# An antibody Fv against the DAGKc domain of diacylglycerol kinase theta

The starting design is an antibody Fv whose loops lie across helices and adjoining loops of the DAGKc domain of human diacylglycerol kinase theta. All structures and binding effects here are computed rather than measured, and may be mistaken.

Target sequence: PDSCPLLVFVNPKSGGLKGRDLLCSFRKLLNPHQVFDLTNGGPLPGLHLFSQVPCFRVLVCGGDGTVGWVLGALEETRYRLACPEPSVAILPLGTGNDLGRVLRWGAGYSGEDPFSVLLSVDEADAVLMDRWTILLDA

Starting design: VH: EVQLVQSGAEVKKPGSSVKVSCKASGYTFDDDNMHWVRQAPGQGLEWIGEIQPYFELGNYNQKFKDRATLTVDKSTSTAYMELSSLRSEDTAVYYCARDGVSDHYPHVMEIWGQGTLVTVSS VL: DIQMTQSPSSVSASVGDRVTITCKASQGVRKYLAWYQQKPGKSPKLLIYAANNRPSGVPSRFSDSGSGTDFTLTISSLQPEDFATYFCQQSYGREITFGGGTKVEIK

Computed backbone of the complex, before any changes:
């Protein structure tokens, strides 16, 4: 009943035009305060905005470097967050994104409807986030 | 130019409440937390809490959790701090302060309001 | 919450003196420590955050050192405008706490 709000990070330079288009599409589907362009100050502005939210989920759209950037920022800020270990899902936007393949989205984003991507994150988050959280701690 | 302008000084009786306003300008109000800090005469700084205006979610010093209420009016870019059940030891200057240094570092306060003196006396 | 113990509570010094102020946290706060200056009747002014980051307009004679639990603010050559009260602040945890303050006075 009570959903955790979604915090979306997009690297618009990933996947050629896919990242830029996805950023625009997510901003139409979600409140603009929930969607952050990583080329604009990185992950910290979004994490700070959500710092008092007691439960939230993160969607990272980009390649392995983008994922690492966001995960590093989460670790750096965890003690200031009301939700110190939010669930994280990855939408791969590059070639050879090994973490995305491990986490169920194959080799990359292929232009699926952004609304169905959001539904997939919502439906899969319990299993995906638990496994991913363990990987972060390892 | 970023500014925080607070309401004027108030004199209150013990047991009553006070509500201090902090009007923000020069930035997107919803983007940054607003902190409230007080300073009793001759004393140090004491953090009361913070509120994120977009979510309207507060985080409070446990000392004040039962008496302080932080709110915002997004349409006027104004933050409010209400303190109830006032006592003489609540006499202090109350400051609002915007979270962050301009570039990329949250959790510190570069921009402060001018302060509001609240005097609690019988 | 994280207690911040600041010492000394006051110091008398002359222009040109080197002044040091210490701040001790009850638990490790890593680099998440800031220093503020406050003059009478004025709002606090941010001096240093996250290990020697100075906002624009803060002179280089202000520096800090330390990490974890023990931190020091140094004024390398005290100027007349530096007579003020100084506060440390941690933001490692969810509750912000300040040190008790150090008043720097003219000797």
């Amino acid at each position: 009943p009570d959903s955790c709000p979604l915090l979306v990070f997009v690297n618009p330079k990933s996947g050629g035009l896919k990242g830029r288009d996805l950023l625009c599409s997510f901003r139409k589907l979600l409140n603009p305060h929930q969607v952050f362009d990583l080329t604009n100050g990185g992950p910290l502005p979004g994490l700070h905005l959500f710092s008092q939210v007691p439960c939230f989920r993160v969607l990272v759209c980009g390649g392995d470097g983008t994922v690492g950037w966001v995960l590093g920022a989460l670790e750096e800020t965890r003690y200031r967050l009301a939700c110190p270990e939010p669930s994280v899902a990855i939408l791969p936007l590059g070639t050879g994104n090994d973490l995305g393949r491990v986490l169920r989205w194959g080799a990359g984003y292929s232009g699926e409807d952004p609304f169905s991507v959001l539904l997939s994150v919502d439906e899969a988050d319990a299993v995906l986030m638990d496994r991913w959280t363990i990987l972060l701690d390892a | 130019e970023v500014q925080l302008v607070q309401s004027g000084a108030e004199v209150k009786k013990p047991g009553s409440s006070v509500k201090v306003s902090c009007k923000a300008s020069g930035y997107t109000f919803d983007d940054d937390n607003m902190h409230w800090v007080r300073q009793a005469p001759g004393q140090g700084l004491e953090w009361i809490g913070e509120i994120q205006p977009y979510f309207e979610l507060g985080n409070y010093n446990q000392k004040f959790k039962d008496r302080a209420t932080l709110t915002v009016d997004k349409s006027t870019s104004t933050a409010y701090m209400e303190l109830s059940s006032l006592r003489s030891e609540d006499t202090a200057v109350y400051y609002c302060a915007r979270d962050g240094v301009s570039d990329h570092y949250p959790h510190v306060m570069e921009i402060w309001g001018q302060g509001t003196l609240v005097t609690v006396s019988s | 919450d994280i207690q911040m113990t600041q010492s000394p509570s006051s110091v008398s010094a002359s222009v040109g003196d080197r002044v040091t102020i210490t701040c001790k946290a009850s638990q490790g706060v890593r680099k998440y420590l800031a220093w503020y200056q406050q003059k009478p009747g004025k709002s606090p002014k941010l001096l240093i955050y996250a290990a020697n980051n100075r906002p624009s307009g803060v002179p280089s004679r202000f520096s800090d050192s330390g990490s974890g639990t023990d931190f020091t603010l140094t004024i390398s050559s005290l100027q007349p405008e530096d007579f003020a009260t100084y506060f440390c602040q941690q933001s490692y945890g969810r509750e912000i706490t300040f040190g008790g303050g150090t008043k720097v006075e003219i000797k």

Numbering runs sequentially along each chain. Binder residues are marked VH or VL, and all others belong to the target. The binder's CDR-H2 covers Leu49, Phe50 and Val53, CDR-H3 meets His48 and Arg80, and VL reaches Glu76 and the stretch from Tyr79 to Ala82. Each trial modifies the parent, the best design so far, and is compared with it.

## The surface around target Gln52 and His33

What comes of changing VH leucine 57 to methionine, in CDR-H2?

Predicted affinity falls, and the parent stays. Methionine keeps leucine's contacts with target Gln52 and Val53 and adds Pro54. These contacts do not explain the decline, though a more flexible side chain may cost more to hold still.

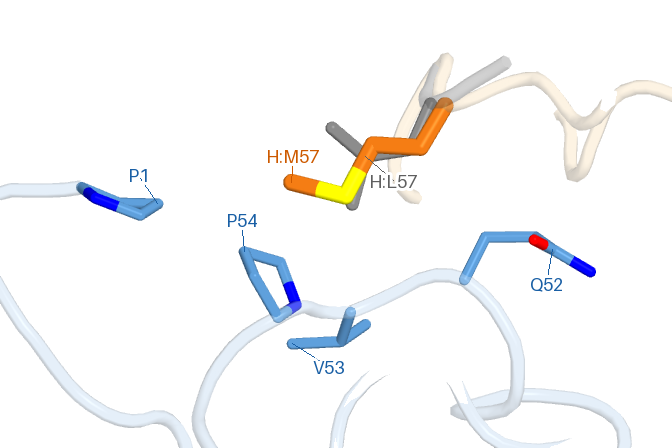
VH leucine 57 (gray) to methionine (orange), with target Gln52, Val53 and Pro54 in blue. Dashes in these pictures mark polar contacts in a single prediction; the discussion ignores those that don't recur across predictions.

How does VH aspartate 31 to alanine, in CDR-H1, fare with VL arginine 94 to methionine, in CDR-L3?

The pair is predicted to bind more weakly and is dropped. VH position 31 only grazes His33 and Leu49 either way. VL Arg94 hydrogen bonds to target Gln52 and the backbones of Ser51 and Arg80, whereas methionine merely rests against Arg80 and Leu81. Losing those bonds is a plausible cause, though that replacement is not tested alone.

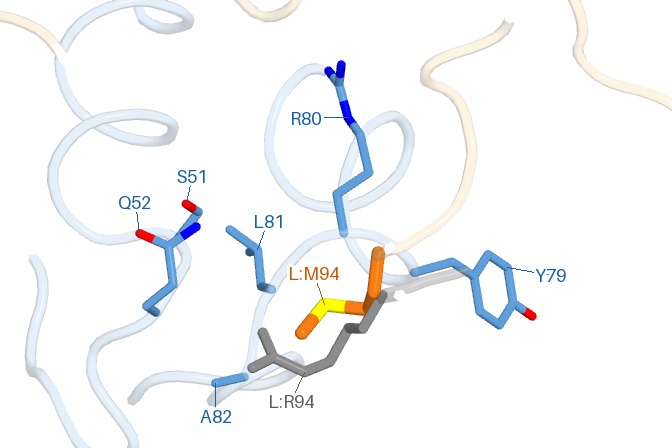
VL arginine 94 to methionine, near target Ser51, Gln52, Arg80 and Leu81.

What follows from VH aspartate 31 to glutamate, tyrosine 54 to phenylalanine and histidine 107 to glycine, one in each VH loop?

Predicted affinity rises slightly, and this becomes the parent. VH Glu31 remains peripheral. VH Phe54 stays against Asn31 and His33 but lacks the hydroxyl to bond with Asn31, and VH Gly107 gives up histidine's hydrogen bond to Arg80. The contacts offer no clear reason for the gain.

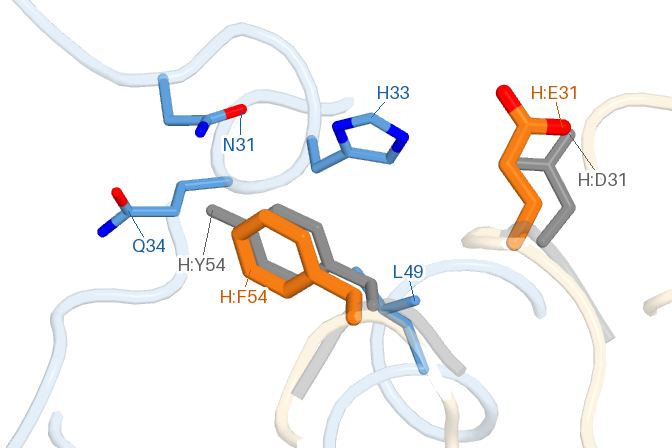
VH tyrosine 54 to phenylalanine and aspartate 31 to glutamate, beside target Asn31, His33 and Leu49.

## The helices bearing His48 and Glu76

What happens with VH aspartate 32 to tyrosine, in CDR-H1, and VL glycine 93 to threonine, in CDR-L3?

Predicted binding is about the same, so the parent stands. The tyrosine just brushes His48, where aspartate has no lasting contact. VL position 93 bonds to Arg80 through its backbone, which either residue can supply.

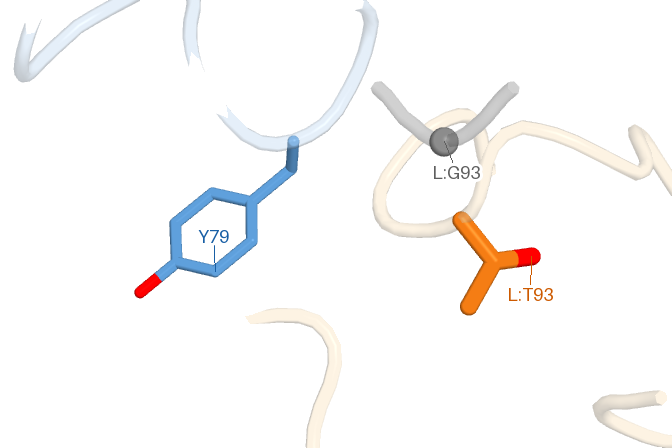
VL glycine 93 to threonine, with target Tyr79.

How about VH proline 106 to phenylalanine, in CDR-H3, with VL tyrosine 32 to tryptophan, in CDR-L1?

This design is predicted to bind more tightly, and both replacements carry forward. Proline touches only His48, while VH Phe106 also reaches Leu44, Leu47 and Thr77, bridging the helices. VL Trp32 lies against Glu76 and bonds to its backbone, in place of tyrosine's bond to that residue. Burying more nonpolar surface probably helps, but the credit cannot be divided.

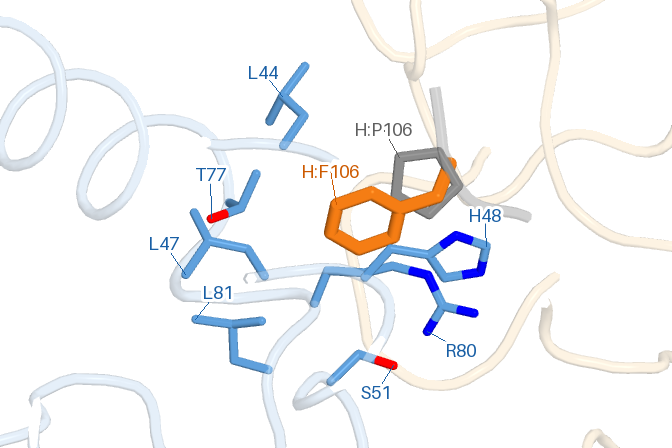
VH proline 106 to phenylalanine, among target Leu44, Leu47, His48 and Thr77.

What is the effect of VH phenylalanine 106 to tryptophan with VL glycine 93 to threonine?

The pair is predicted to be harmless but brings no advance and is not kept. Tryptophan adds a bond to the Leu44 backbone and reaches Ser51, Arg80 and Leu81, while VL position 93 stays marginal. Elsewhere, VH Glu50 loses its salt bridge with Arg80 and VL Trp32 leaves Glu76, so gains and losses may cancel.

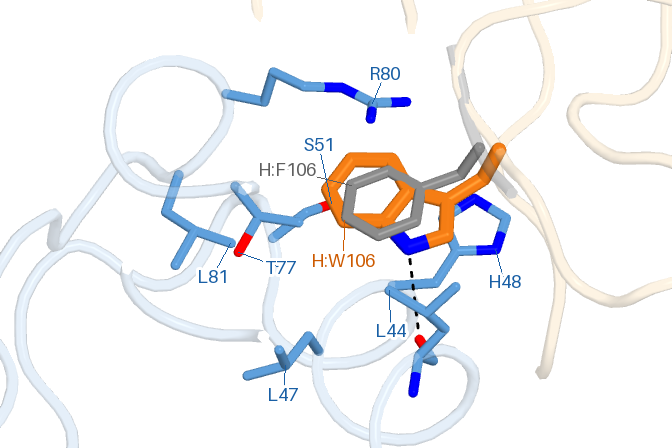
VH phenylalanine 106 to tryptophan, among target Leu44, Ser51, Arg80 and Leu81.

Where do VH glutamate 31 to valine, VH histidine 104 to valine in CDR-H3, and VL tryptophan 32 to arginine lead?

They give a poorer predicted binder, which is set aside. VH Val31 gains contact with Leu49, and VL Arg32 adds a salt bridge to Glu76. However, VH Val104 loses histidine's contacts with Gly41 and Pro45, and VH Phe106 slips off Leu47. The new charge pair apparently cannot offset the other changes.

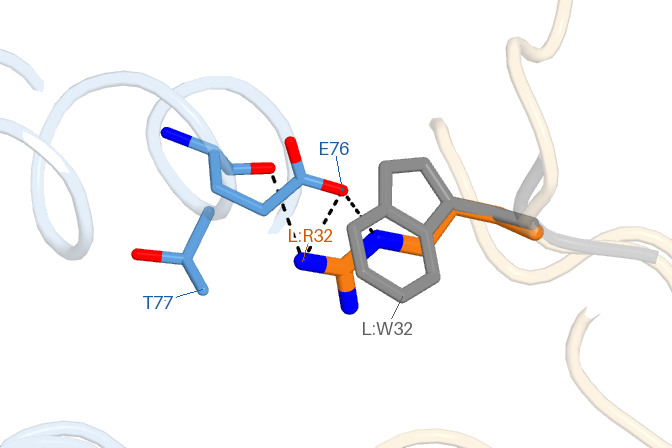
VL tryptophan 32 to arginine, beside target Glu76 and Thr77.

## The VH loops over His48 and Leu49

What do VH glutamate 31 to leucine and, in CDR-H2, VH glutamine 52 to leucine do?

By the model, the design is less likely to bind, and the parent remains. VH Leu31 settles against His33, previously only grazed, while VH Leu52 keeps Leu49 and adds target Gln52. VL Arg94 loses Leu81, but the contacts give no clear explanation.

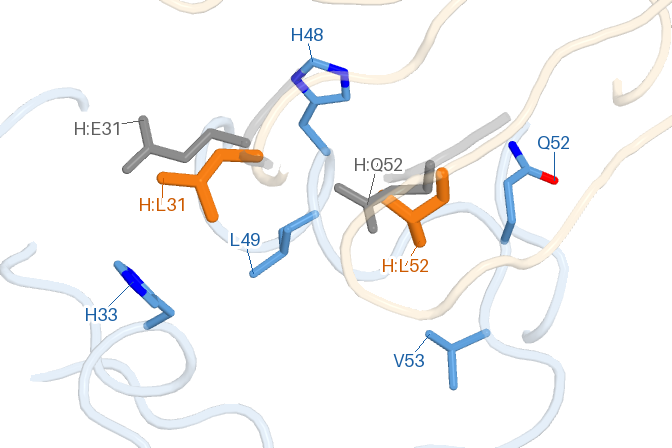
VH glutamine 52 to leucine and glutamate 31 to leucine, with target His33, Leu49 and Gln52.

How does VH asparagine 33 to leucine, in CDR-H1, turn out?

It makes a slightly better predicted binder, the new parent. Leucine stays against His48 but gives up asparagine's hydrogen bond to Ser51. In CDR-H3, the VH Asp99 backbone now bonds to His48, and VH Val101 meets Leu44 and Pro45. The benefit may come partly from how that neighboring loop settles.

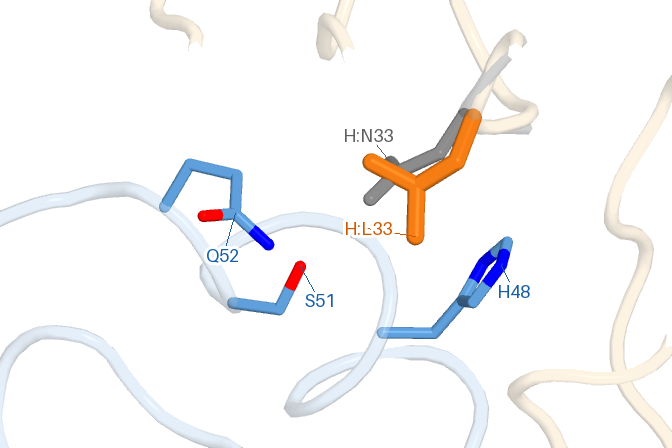
VH asparagine 33 to leucine, near target His48, Ser51 and Gln52.

What results from VH glutamate 31 to isoleucine with, in CDR-H3, serine 102 to threonine and phenylalanine 106 to tryptophan?

The combination is predicted to be harmful and is discarded. VH Ile31 closes on His33 and VH Thr102 on His48, where their predecessors make only glancing contacts. Tryptophan trades Leu44 for Ser51, Arg80 and Leu81. VH Asp99 loses a bond to His48 and VH Val101 leaves Leu44, which may outweigh the additions.

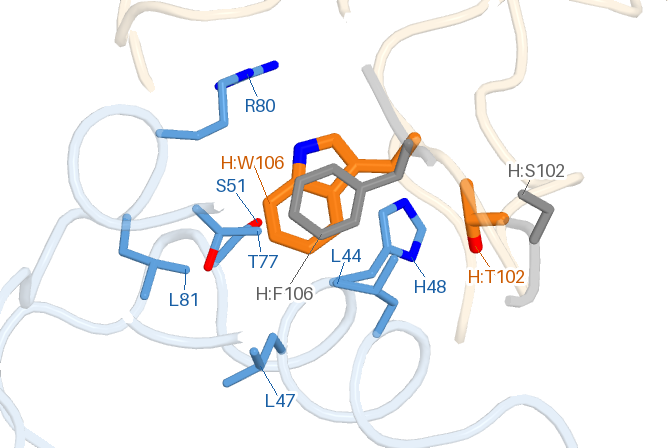
VH phenylalanine 106 to tryptophan and serine 102 to threonine, with target Leu44, His48 and Arg80.

And VH aspartate 32 to glutamine on its own?

Predicted affinity falls, so aspartate stays. Glutamine keeps the His48 contact and adds a hydrogen bond there. Yet the VH Asp99 backbone lets go of His48, and VH Val101 leaves Leu44 and Pro45. The new bond may come at the expense of the CDR-H3 fit.

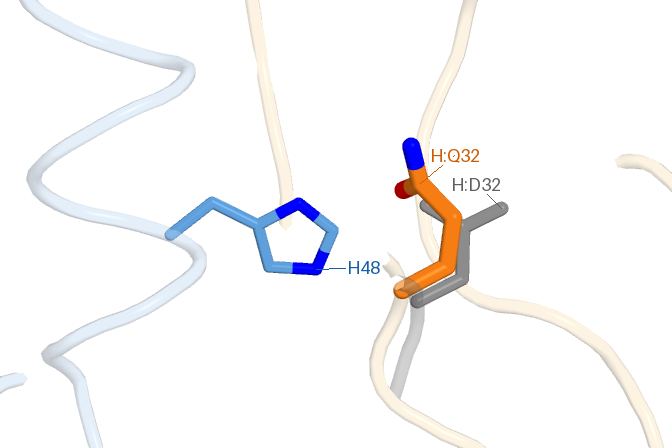
VH aspartate 32 to glutamine, beside target His48.

## CDR-H2 and the surrounding loops

What happens when VH phenylalanine 54 to histidine joins VL tryptophan 32 to lysine?

This is probably a poorer predicted binder, and it is not adopted. Histidine adds a hydrogen bond to His33 and reaches Leu49. Lysine forms a salt bridge with Glu76 but loses tryptophan's close fit against Glu76 and Thr77. As with arginine earlier, charge may be an inadequate substitute for a broad ring, though neither is tested alone.

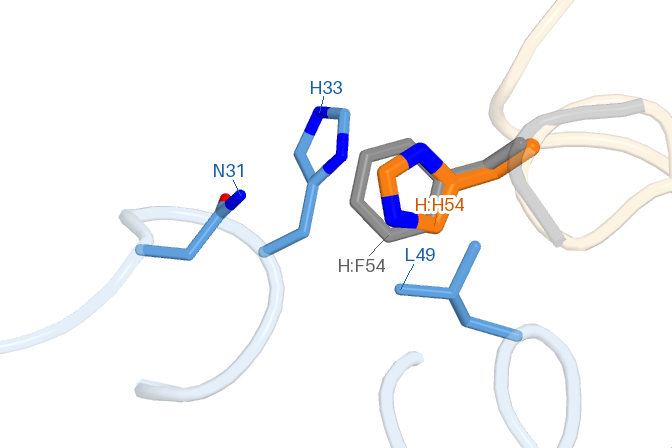
VH phenylalanine 54 to histidine, with target Asn31, His33 and Leu49.

How do VH glutamine 52 to threonine and glycine 58 to proline, both in CDR-H2, fare?

The design is predicted to bind more weakly, leaving the parent in place. The shorter threonine keeps Leu49 but loses target Gln52, and proline loses glycine's faint touch on that same residue. Proline also restricts the backbone, which might strain the loop.

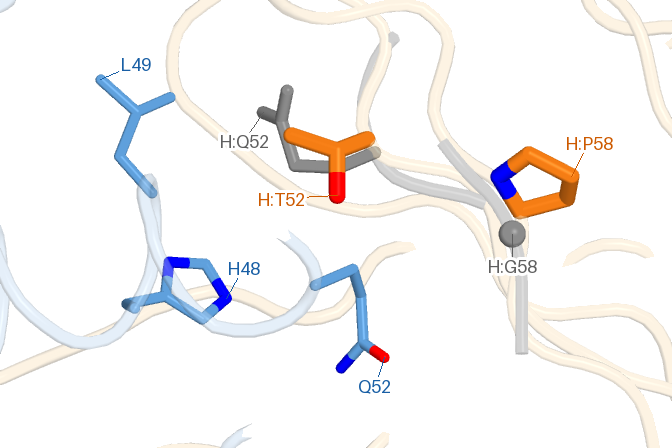
VH glutamine 52 to threonine and glycine 58 to proline, near target His48, Leu49 and Gln52.

What about VH threonine 28 to aspartate, in CDR-H1, with VH glutamine 52 to leucine and phenylalanine 106 to tryptophan?

Together they lower predicted affinity, and none is kept. VH Asp28 just reaches His33, where threonine makes no stable contact, and VH Leu52 loses target Gln52. Tryptophan bonds to the Leu44 backbone and adds Ser51 and Arg80, but VH Val101 leaves Leu44 and Pro45. Again the larger ring's gains coincide with losses nearby.

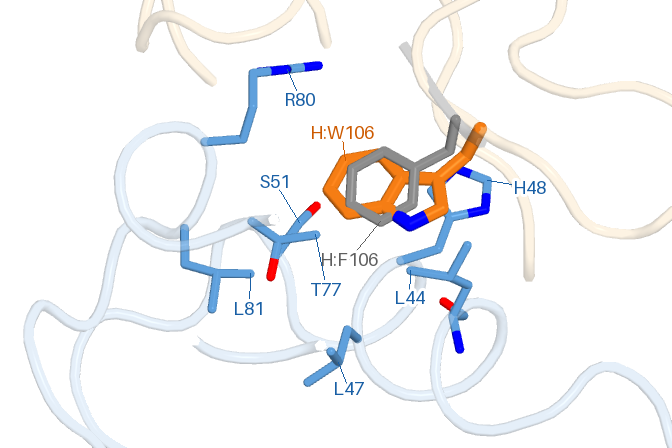
VH phenylalanine 106 to tryptophan, with target Leu44, His48, Ser51 and Arg80.

What comes of VH glutamine 52 to methionine with, in CDR-H3, aspartate 103 to serine and phenylalanine 106 to histidine?

The model rates this design less likely to bind, so the parent holds. Methionine adds His48, but serine loses aspartate's contact with Gly41. Histidine bonds to the His48 backbone and exchanges Leu44, Leu47 and Thr77 for Ser51 and Arg80. A polar ring may suit this partly hydrophobic site less well, although any of these replacements could be responsible.

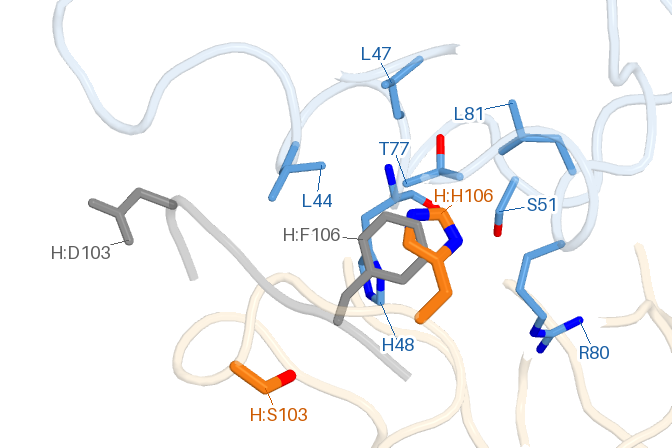
VH phenylalanine 106 to histidine and aspartate 103 to serine, with target Leu44, Leu47, His48 and Arg80.

What is the effect of VH phenylalanine 54 to tyrosine with VH histidine 104 to phenylalanine?

Predicted affinity hardly moves, and the parent is retained. Tyrosine keeps His33 and restores the bond to Asn31, while VH Phe104 meets Gly41 instead of skimming Leu44. VH Glu50 loses its bond to target Gln52, perhaps balancing those gains.

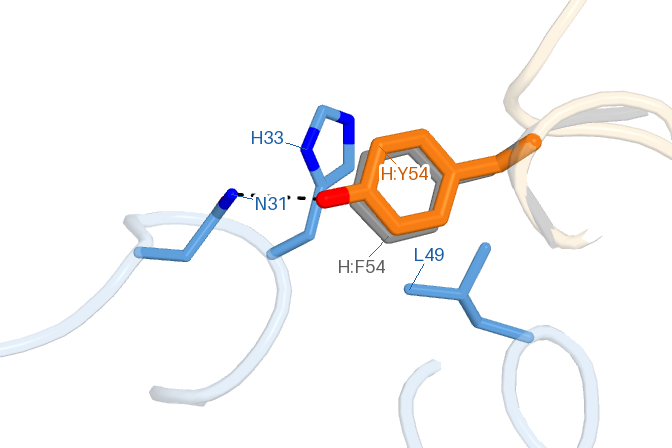
VH phenylalanine 54 to tyrosine, beside target Asn31, His33 and Leu49.

## The target face from Leu44 to Val53

How does VH phenylalanine 55 to valine, in CDR-H2, do with VL glycine 93 to valine?

The pair is predicted to be harmful and is dropped. VH Phe55 spans Leu49, Phe50 and Val53, whereas valine reaches only Val53. VL position 93 still only skims Tyr79 and Arg80, so uncovering the hydrophobic patch is the likelier cause.

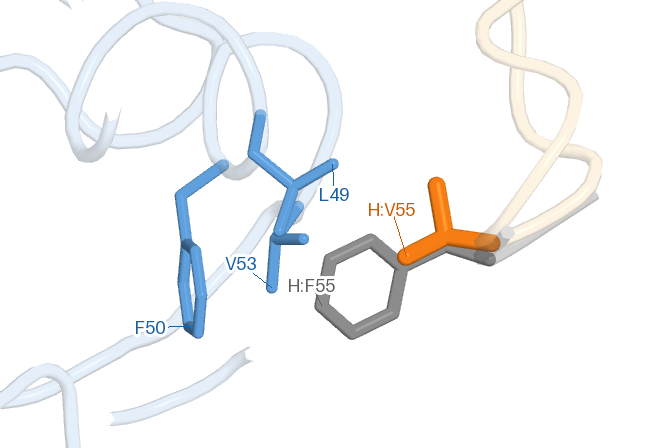
VH phenylalanine 55 to valine, with target Leu49, Phe50 and Val53.

What does VH aspartate 32 to tyrosine do alone?

It leaves predicted binding about level, and aspartate stays. Both side chains lie against His48, which gains a bond from the VH Leu33 backbone and loses those from VH Asp99. Since glutamine also disturbs CDR-H3, that disturbance cannot fully explain its poorer result.

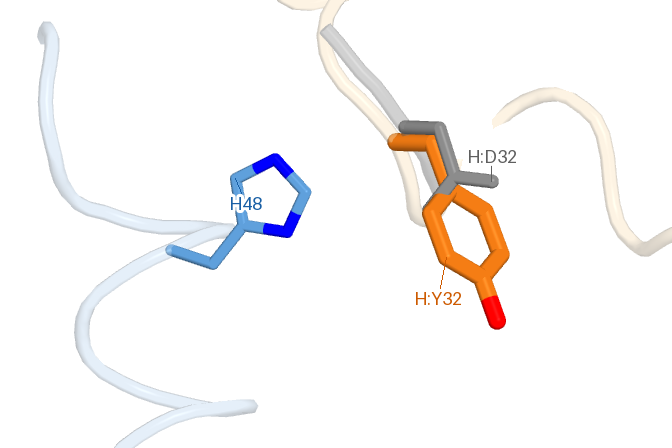
VH aspartate 32 to tyrosine, next to target His48.

What happens with VH phenylalanine 106 to leucine?

The replacement is predicted to be harmless, without improving on the parent, and is not kept. Leucine retains His48 and Thr77, loses Leu44 and Leu47, and picks up Arg80. An aromatic ring therefore seems unnecessary here if another sizable nonpolar side chain takes its place.

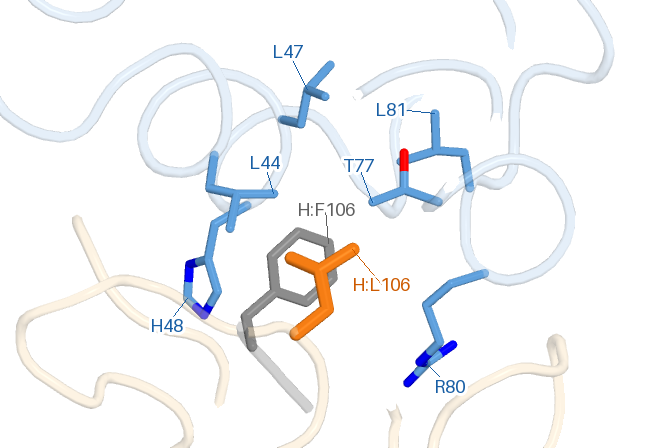
VH phenylalanine 106 to leucine, among target Leu44, Leu47, His48, Thr77 and Arg80.

## The whole interface

The best design is the parent established by VH asparagine 33 to leucine, and it is a far better predicted binder than the start. It carries VH Glu31, Leu33, Phe54, Phe106 and Gly107, together with VL Trp32.

Final design: VH: EVQLVQSGAEVKKPGSSVKVSCKASGYTFDEDLMHWVRQAPGQGLEWIGEIQPFFELGNYNQKFKDRATLTVDKSTSTAYMELSSLRSEDTAVYYCARDGVSDHYFGVMEIWGQGTLVTVSS VL: DIQMTQSPSSVSASVGDRVTITCKASQGVRKWLAWYQQKPGKSPKLLIYAANNRPSGVPSRFSDSGSGTDFTLTISSLQPEDFATYFCQQSYGREITFGGGTKVEIK

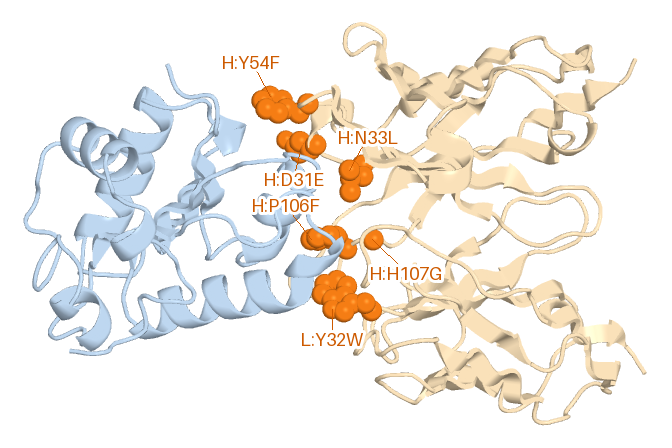
The final complex, with the target pale blue, the binder pale orange and side chains that differ from the start as orange spheres.

What does this target want from a binder?

The predictions favor surrounding His48 with VH Asp32, Leu33, Asp99, Val101 and Phe106. The clearest gain pairs a sizable nonpolar residue at VH 106 with tryptophan at VL 32, against Glu76 and Thr77. Phenylalanine and leucine serve about equally at VH 106. In CDR-H2, the predictions favor phenylalanine at VH 55 over Leu49, Phe50 and Val53, leucine at VH 57, and phenylalanine or tyrosine at VH 54 beside His33.

Around target Gln52 and Arg80, the favored partners are polar: VH Glu50, VH Gln52 and VL Arg94. Every trial replacing VH Gln52 or VL Arg94 lowers predicted affinity, although always alongside other replacements.

The predictions argue directly against methionine at VH 57 and glutamine at VH 32. Less certainly, because they come from combined replacements, they discourage shrinking VH 55, placing nonpolar residues at VH 31 and trading VL Trp32 for a positive charge. An added hydrogen bond or a bigger side chain often comes with contacts lost elsewhere, so each replacement is best judged across the whole interface.